The target is an HxlR-family transcriptional regulator from Thermoactinomycetaceae, possibly a single domain of it. The binder is a nanobody, and its site spans helices, strands and the loop between those strands. Every structure and binding outcome here is a computed prediction, not a measurement.

Target sequence: MNRCICPKFEAAIEVLAKKWTGLIIRVLMEKTCRFRDIREQIPQMSERMLAERLKELESNGILVRNVYPETPVRVEYELTDKGRSIEPILDEIQHWAERHL

Starting nanobody: QVQLQESGGGLVQPGGSLRLSCAASGDGFSRYIMGWYRQAPGHQRELVAVKIRPDDTYYTESVKGRFTISRDNARKMVYLQMNSLKPEDTAVYYCNALDEFMDSDDDDDYNYWGQGTQVTVSS

A model of the two together, with the target as the first chain:
């Protein structure tokens, strides 16, 4: 019964196809970032939307939030190994876009 | 811009409890990372507890299991419940509001401190 959409594929699309998600992951592939570092790279994205996406990506194990006990506290976001494994997918999206858009 | 005012400090015996309060005034309370810091004489100010996001809390190791930070956005309040107090907890406790949204570290106006409240744990 491989005619139906695979539940794992559906789950992946539900996470990866949300607005801003691919761009956030692309930014984090370059370096570990603070919240404002990400927002500066994607200035059209609202603060509220970025906060939502970071929470979703963390809960899906795609990124982690690192807390450094400085004064005041420093909070950074970093891709996990699972998150970094998305890079080939984004690369293929880039290839398709170059050919068709 | 936010202003912070701490209260609830005092003198307590070892094993005792205190509840610190931090009242915030100004706009945008819900977007700030709120935290408690402390400074003992002769030491640098150190992080005690912080609410990073609604579901995420960090405690320095020496207070885990004894202190609880909580936050009430409707009342613009942050609390630190301190149980099983030890003499080593003696310090001035400061409330801090950090606007994670603001640009770079070269602008100090996105990071606000209260005046501090003294906690003294003596035998």
């Amino acid at each position: 019964m491989n005619r139906c959409i695979c539940p794992k594929f559906e789950a992946a699309i539900e996470v990866l196809a949300k607005k801003w998600t691919g761009l956030i992951i692309r930014v984090l592939m370059e370096k570990t970032c603070r919240f404002r570092d990400i927002r500066e790279q994607i200035p059209q994205m609202s603060e509220r939307m970025l906060a939502e996406r970071l929470k979703e990506l963390e809960s899906n194990g795609i990124l982690v939030r690192n807390v450094y006990p400085e004064t005041p506290v420093r909070v950074e976001y970093e891709l996990t190994d699972k998150g970094r494994s998305i890079e080939p997918i984004l690369d293929e999206i880039q290839h398709w876009a170059e050919r068709h858009l | 811009q936010v202003q912070l005012q701490e209260s609830g400090g005092g003198l307590v015996q070892p094993g005792g409890s205190l509840r610190l309060s931090c009242a915030a005034s100004g706009d945008g309370f819900s977007r700030y990372i709120m935290g408690w810091y402390r400074q003992a004489p002769g030491h640098q100010r150190e992080l005690v507890a912080v609410k990073i996001r609604p579901d995420d809390t960090y405690y320095t190791e020496s207070v885990k299991g004894r202190f609880t930070i909580s936050r009430d956005n409707a009342r613009k309040m942050v609390y630190l419940q301190m149980n099983s107090l030890k003499p080593e907890d003696t310090a001035v406790y400061y409330c801090n509001a950090l606007d994670e949204f603001m640009d770079s570290d070269d602008d100090d106006d996105y990071n606000y401190w209260g005046q501090g409240t003294q906690v003294t744990v003596s035998s």

Numbering runs sequentially along each chain and follows no antibody scheme. At the start, framework residues Y37, R45, L47 and W113 gather around the target's P69–V73 loop. CDR2 lies against target strand residues R65, V67 and V75, while CDR3 reaches the target's F35, E47 and Y77. Every swap is in the nanobody.

## Mutant 1: M102E

M102E leaves predicted binding unchanged. This CDR3 methionine only grazes the target's R36, and glutamate hydrogen bonds to that arginine through its backbone. The added charge finds no salt bridge, and the starting design remains the current lead.

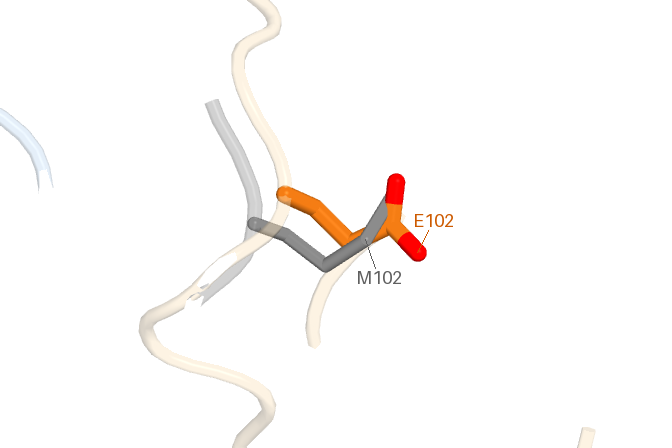
M102E, with no target residue near enough to draw; close-ups show the old side chain in gray, the new in orange and target residues in blue. In every panel, a dashed line is a polar contact in that particular model; the text follows the consensus of the predictions, so the two can differ.

## Mutant 2: F101R

Predicted affinity holds steady with F101R. The CDR3 phenylalanine rests on the target's helical E47; arginine keeps that contact, adds a salt bridge to it and reaches F35. The charges are complementary, but bring no net gain, so the swap is not kept.

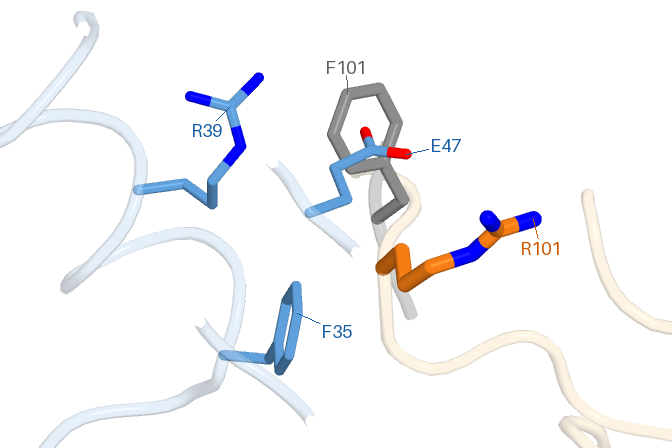
F101R with target residues F35, R39 and E47.

## Mutant 3: D105W

With D105W, predicted binding is unchanged. The aspartate in CDR3 barely reaches the target's R36, and tryptophan finds no stable partner. A large ring presumably offers little with nothing to lie against.

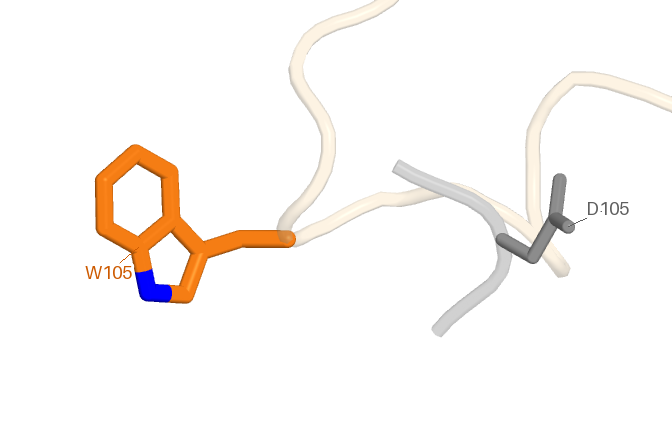
D105W, with the old binder laid onto the new pose and no target residue near enough to draw.

## Mutant 4: N96D

N96D is predicted to have no real effect on binding. At the base of CDR3, asparagine and aspartate both just brush the target's P72. Elsewhere, the nanobody's F101 gains target A51 while its I52 loses target V75, and the current lead stands.

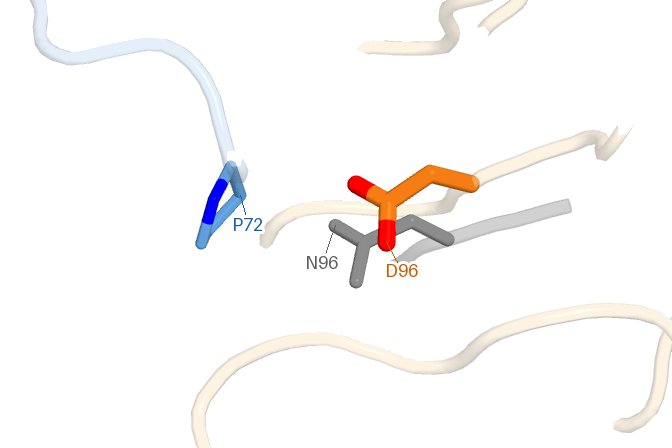
N96D beside target P72.

## Mutant 5: E100P

E100P is predicted to impair binding. This CDR3 glutamate lies against the target's F35 and hydrogen bonds to Y77 on a strand. With proline, the complex cannot be placed reliably, so any explanation is tentative. Proline lacks the carboxylate and restricts the backbone, and either could matter.

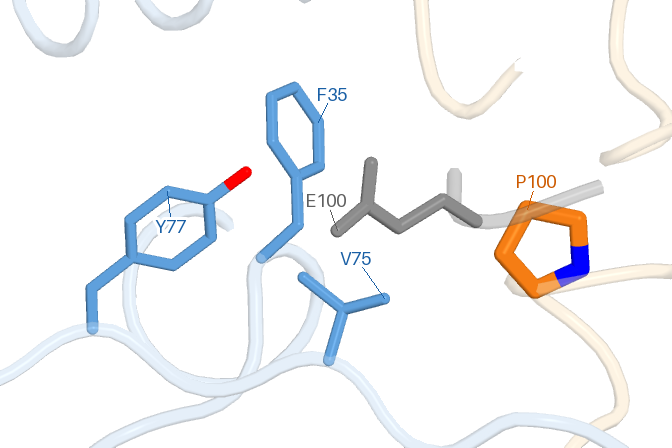
E100P with target residues F35, V75 and Y77.

## Mutant 6: S104G

Predicted binding is unchanged by S104G. The CDR3 serine has only a glancing contact with the target's R36, and glycine has no consistent one. In this pose there seems little to lose.

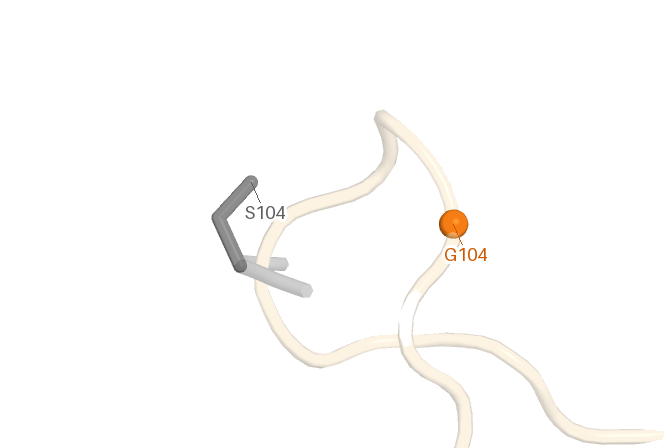
S104G, with the old binder laid onto the new pose and no target residue near enough to draw.

## Mutant 7: S104M

S104M leaves predicted affinity about where it was. Methionine gives up serine's faint contact with target R36 and settles nowhere else, despite its length. The starting design is still the current lead.

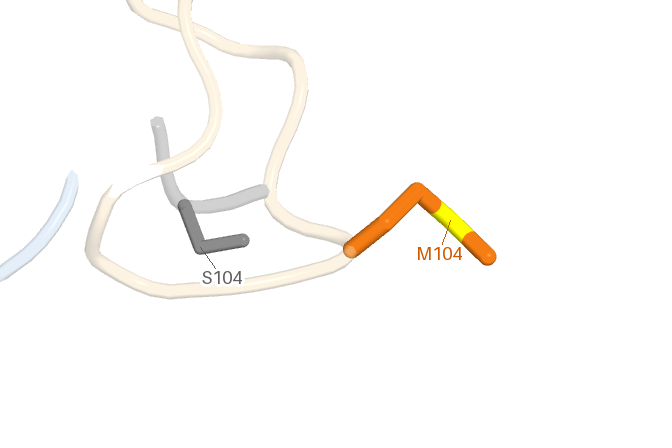
S104M, with the old binder laid onto the new pose and no target residue near enough to draw.

## Mutant 8: D103Q

With D103Q, predicted affinity increases sharply. The CDR3 aspartate only skims the target's R36 and R39. Glutamine hydrogen bonds to target R34, and its main chain pairs with that of R36.

The pose also shifts. The nanobody's R53 forms a salt bridge with target E58, and E100 forms one with R65 while packing on V75. In CDR2, I52 and D56 stop packing on R65, and I52 leaves V75. An acid might seem the natural partner for these arginines, but the longer, neutral amide apparently lets CDR3 seat better. This mutant becomes the current lead.

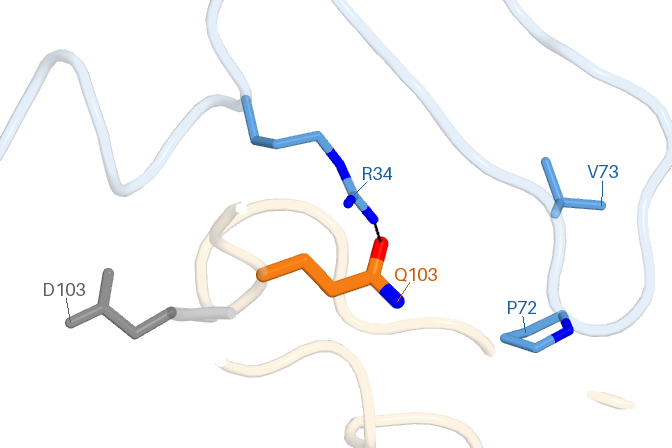
D103Q with target residues R34, P72 and V73, the old binder laid onto the new pose.

## Mutant 9: V50Q

Predicted binding is reduced by V50Q. In the current lead this CDR2 valine lightly touches the target's V73. Glutamine packs against it more fully, but the salt bridge from the nanobody's D107 to target R36 disappears. A polar amide may suit this nonpolar spot poorly, and valine stays.

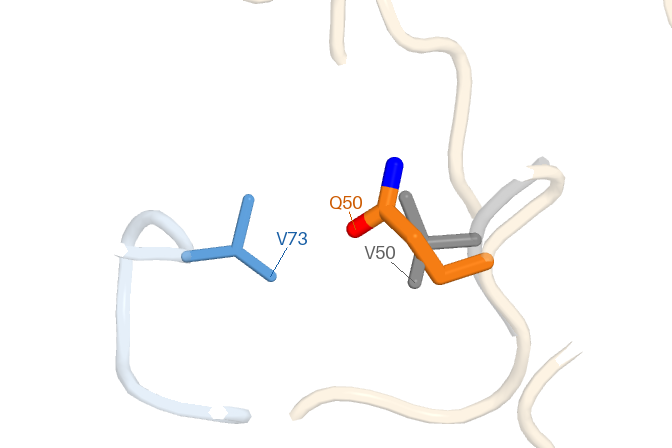
V50Q beside target V73.

## Mutant 10: L98V

L98V is predicted to improve binding. Leucine at this CDR3 position lies on the target's V73, whereas valine lies on the neighboring P72. Both contacts are nonpolar, so the shorter side chain may simply fit the loop better. The swap joins D103Q in the current lead.

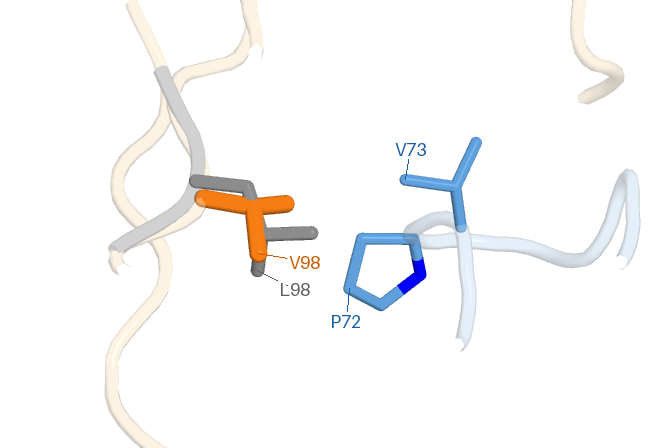
L98V with target residues P72 and V73.

## Mutant 11: S104G

On the current lead, S104G makes predicted affinity decrease steeply. Serine now packs against and hydrogen bonds to the target's R36, while glycine makes only a backbone hydrogen bond to R34. The nanobody's Q103 trades its hydrogen bond to R34 for packing there and bonds to the backbone of target V73 and V75. In the framework, Y37 loses target P72 and R45 loses its backbone bond to T71.

The same swap was harmless earlier, probably because serine had not yet engaged R36. It is not kept.

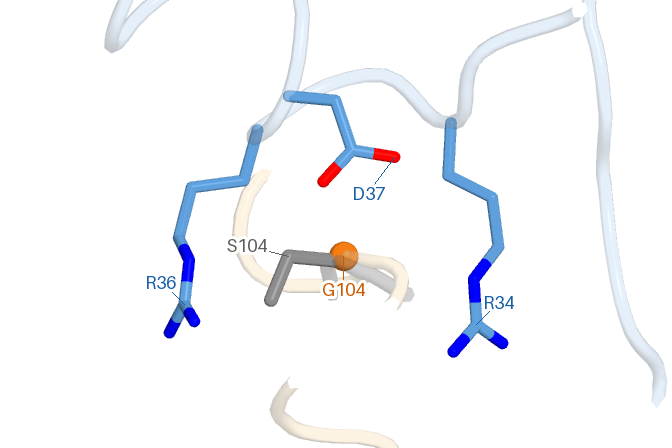
S104G with target residues R34, R36 and D37.

## Mutant 12: Y58N

Y58N leaves predicted binding unchanged. The CDR2 tyrosine rests on the target's P69, and the smaller asparagine makes no lasting contact. That ring-on-proline packing looks dispensable, though removing it gains nothing.

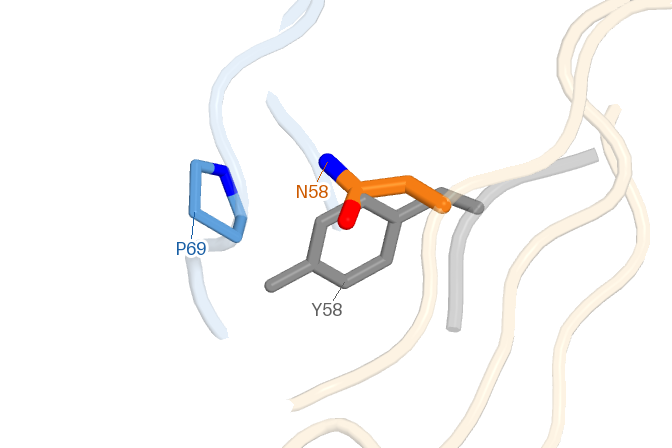
Y58N beside target P69.

## Mutant 13: F101R

When F101R is made on the current lead, predicted binding is reduced. Phenylalanine now covers the target's F35, E47 and A51; arginine misses A51 and makes no salt bridge with E47. The nanobody's R31, in CDR1, loses its own salt bridge to E47. Y37 and R45 again lose their P72 packing and T71 bond, while nanobody I33 and V98 pick up target V73.

The ring appears to matter more now that it is better seated, so phenylalanine stays.

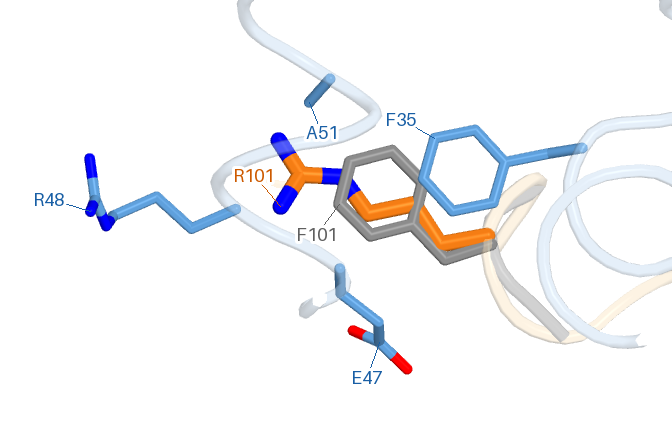
F101R with target residues F35, E47, R48 and A51.

## Mutant 14: I52W

Predicted affinity is essentially unchanged with I52W. Either side chain at this CDR2 position packs on the target's V67. Nanobody I33 and V98 gain target V73 as L47 leaves it, and Y37 and R45 lose the same contacts as before. Those framework losses are tolerated here, so they probably do not explain the earlier declines alone. The current lead stands.

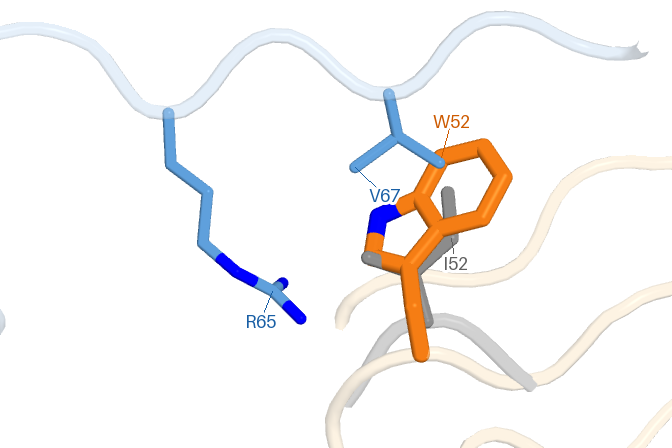
I52W with target residues R65 and V67.

## Mutant 15: M102K

M102K is predicted neither to improve nor to impair binding. Lysine retains methionine's backbone hydrogen bond to the target's R36 and adds a salt bridge to E47. With glutamate also tolerated earlier, this position seems to work mainly through its backbone, and methionine stays.

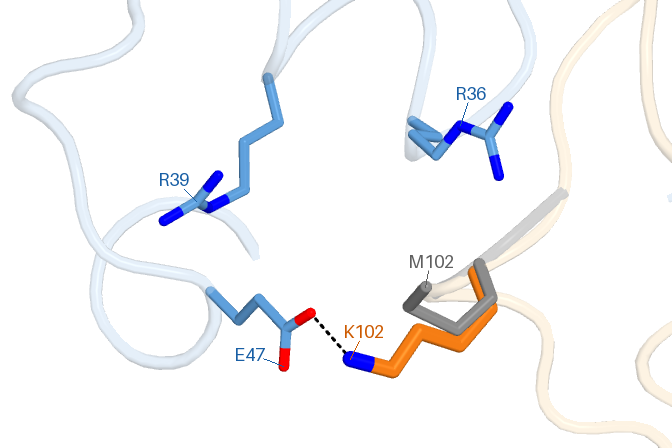
M102K with target residues R36, R39 and E47.

## Mutant 16: F101I

F101I is predicted to impair binding severely. Isoleucine still touches the target's F35 and E47 but, like arginine, misses A51. The nanobody's Q103 loses its main-chain pairing with target R36, and L47 and V50 come off target V73. Hydrophobicity alone seems insufficient: the flat ring may both span this patch and support the neighboring stretch of CDR3.

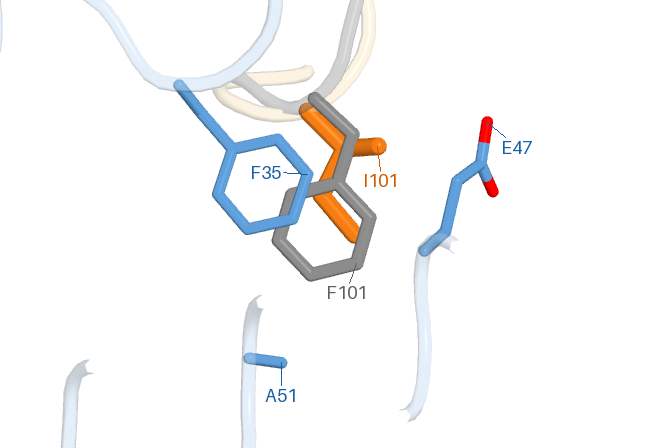
F101I with target residues F35, E47 and A51.

## What the target wants

The best design carries D103Q and L98V. Its predicted binding is greatly improved over the start, with moderate confidence in the modelled interface.

Final nanobody: QVQLQESGGGLVQPGGSLRLSCAASGDGFSRYIMGWYRQAPGHQRELVAVKIRPDDTYYTESVKGRFTISRDNARKMVYLQMNSLKPEDTAVYYCNAVDEFMQSDDDDDYNYWGQGTQVTVSS

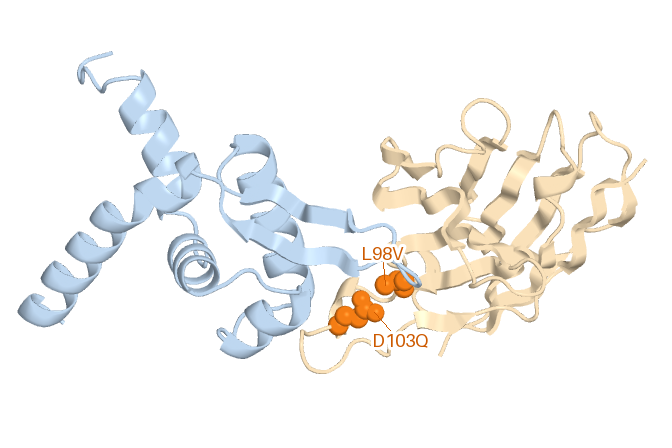
The final complex, target in pale blue and nanobody in pale orange, with side chains that differ from the start as orange spheres.

The predictions favor a CDR3 that lies along the target's R34–R36 stretch. That means glutamine at nanobody position 103 to hydrogen bond there, serine at 104 against R36, and phenylalanine at 101 across F35, E47 and A51. Glutamate at 100 engages target R65 and Y77. Against the target's P72 and V73, compact nonpolar side chains do well, with valine favored at 98 and 50. The framework also contacts this loop, though its residues were never swapped.

The changes to avoid are proline at 100, glutamine at 50 and, once CDR3 is seated, glycine at 104 or arginine or isoleucine at 101. Positions 52, 58 and 102 tolerate the swaps tried. Extra salt bridges to target E47 bring no predicted gain, and a position that looks idle in one pose can become important in the next.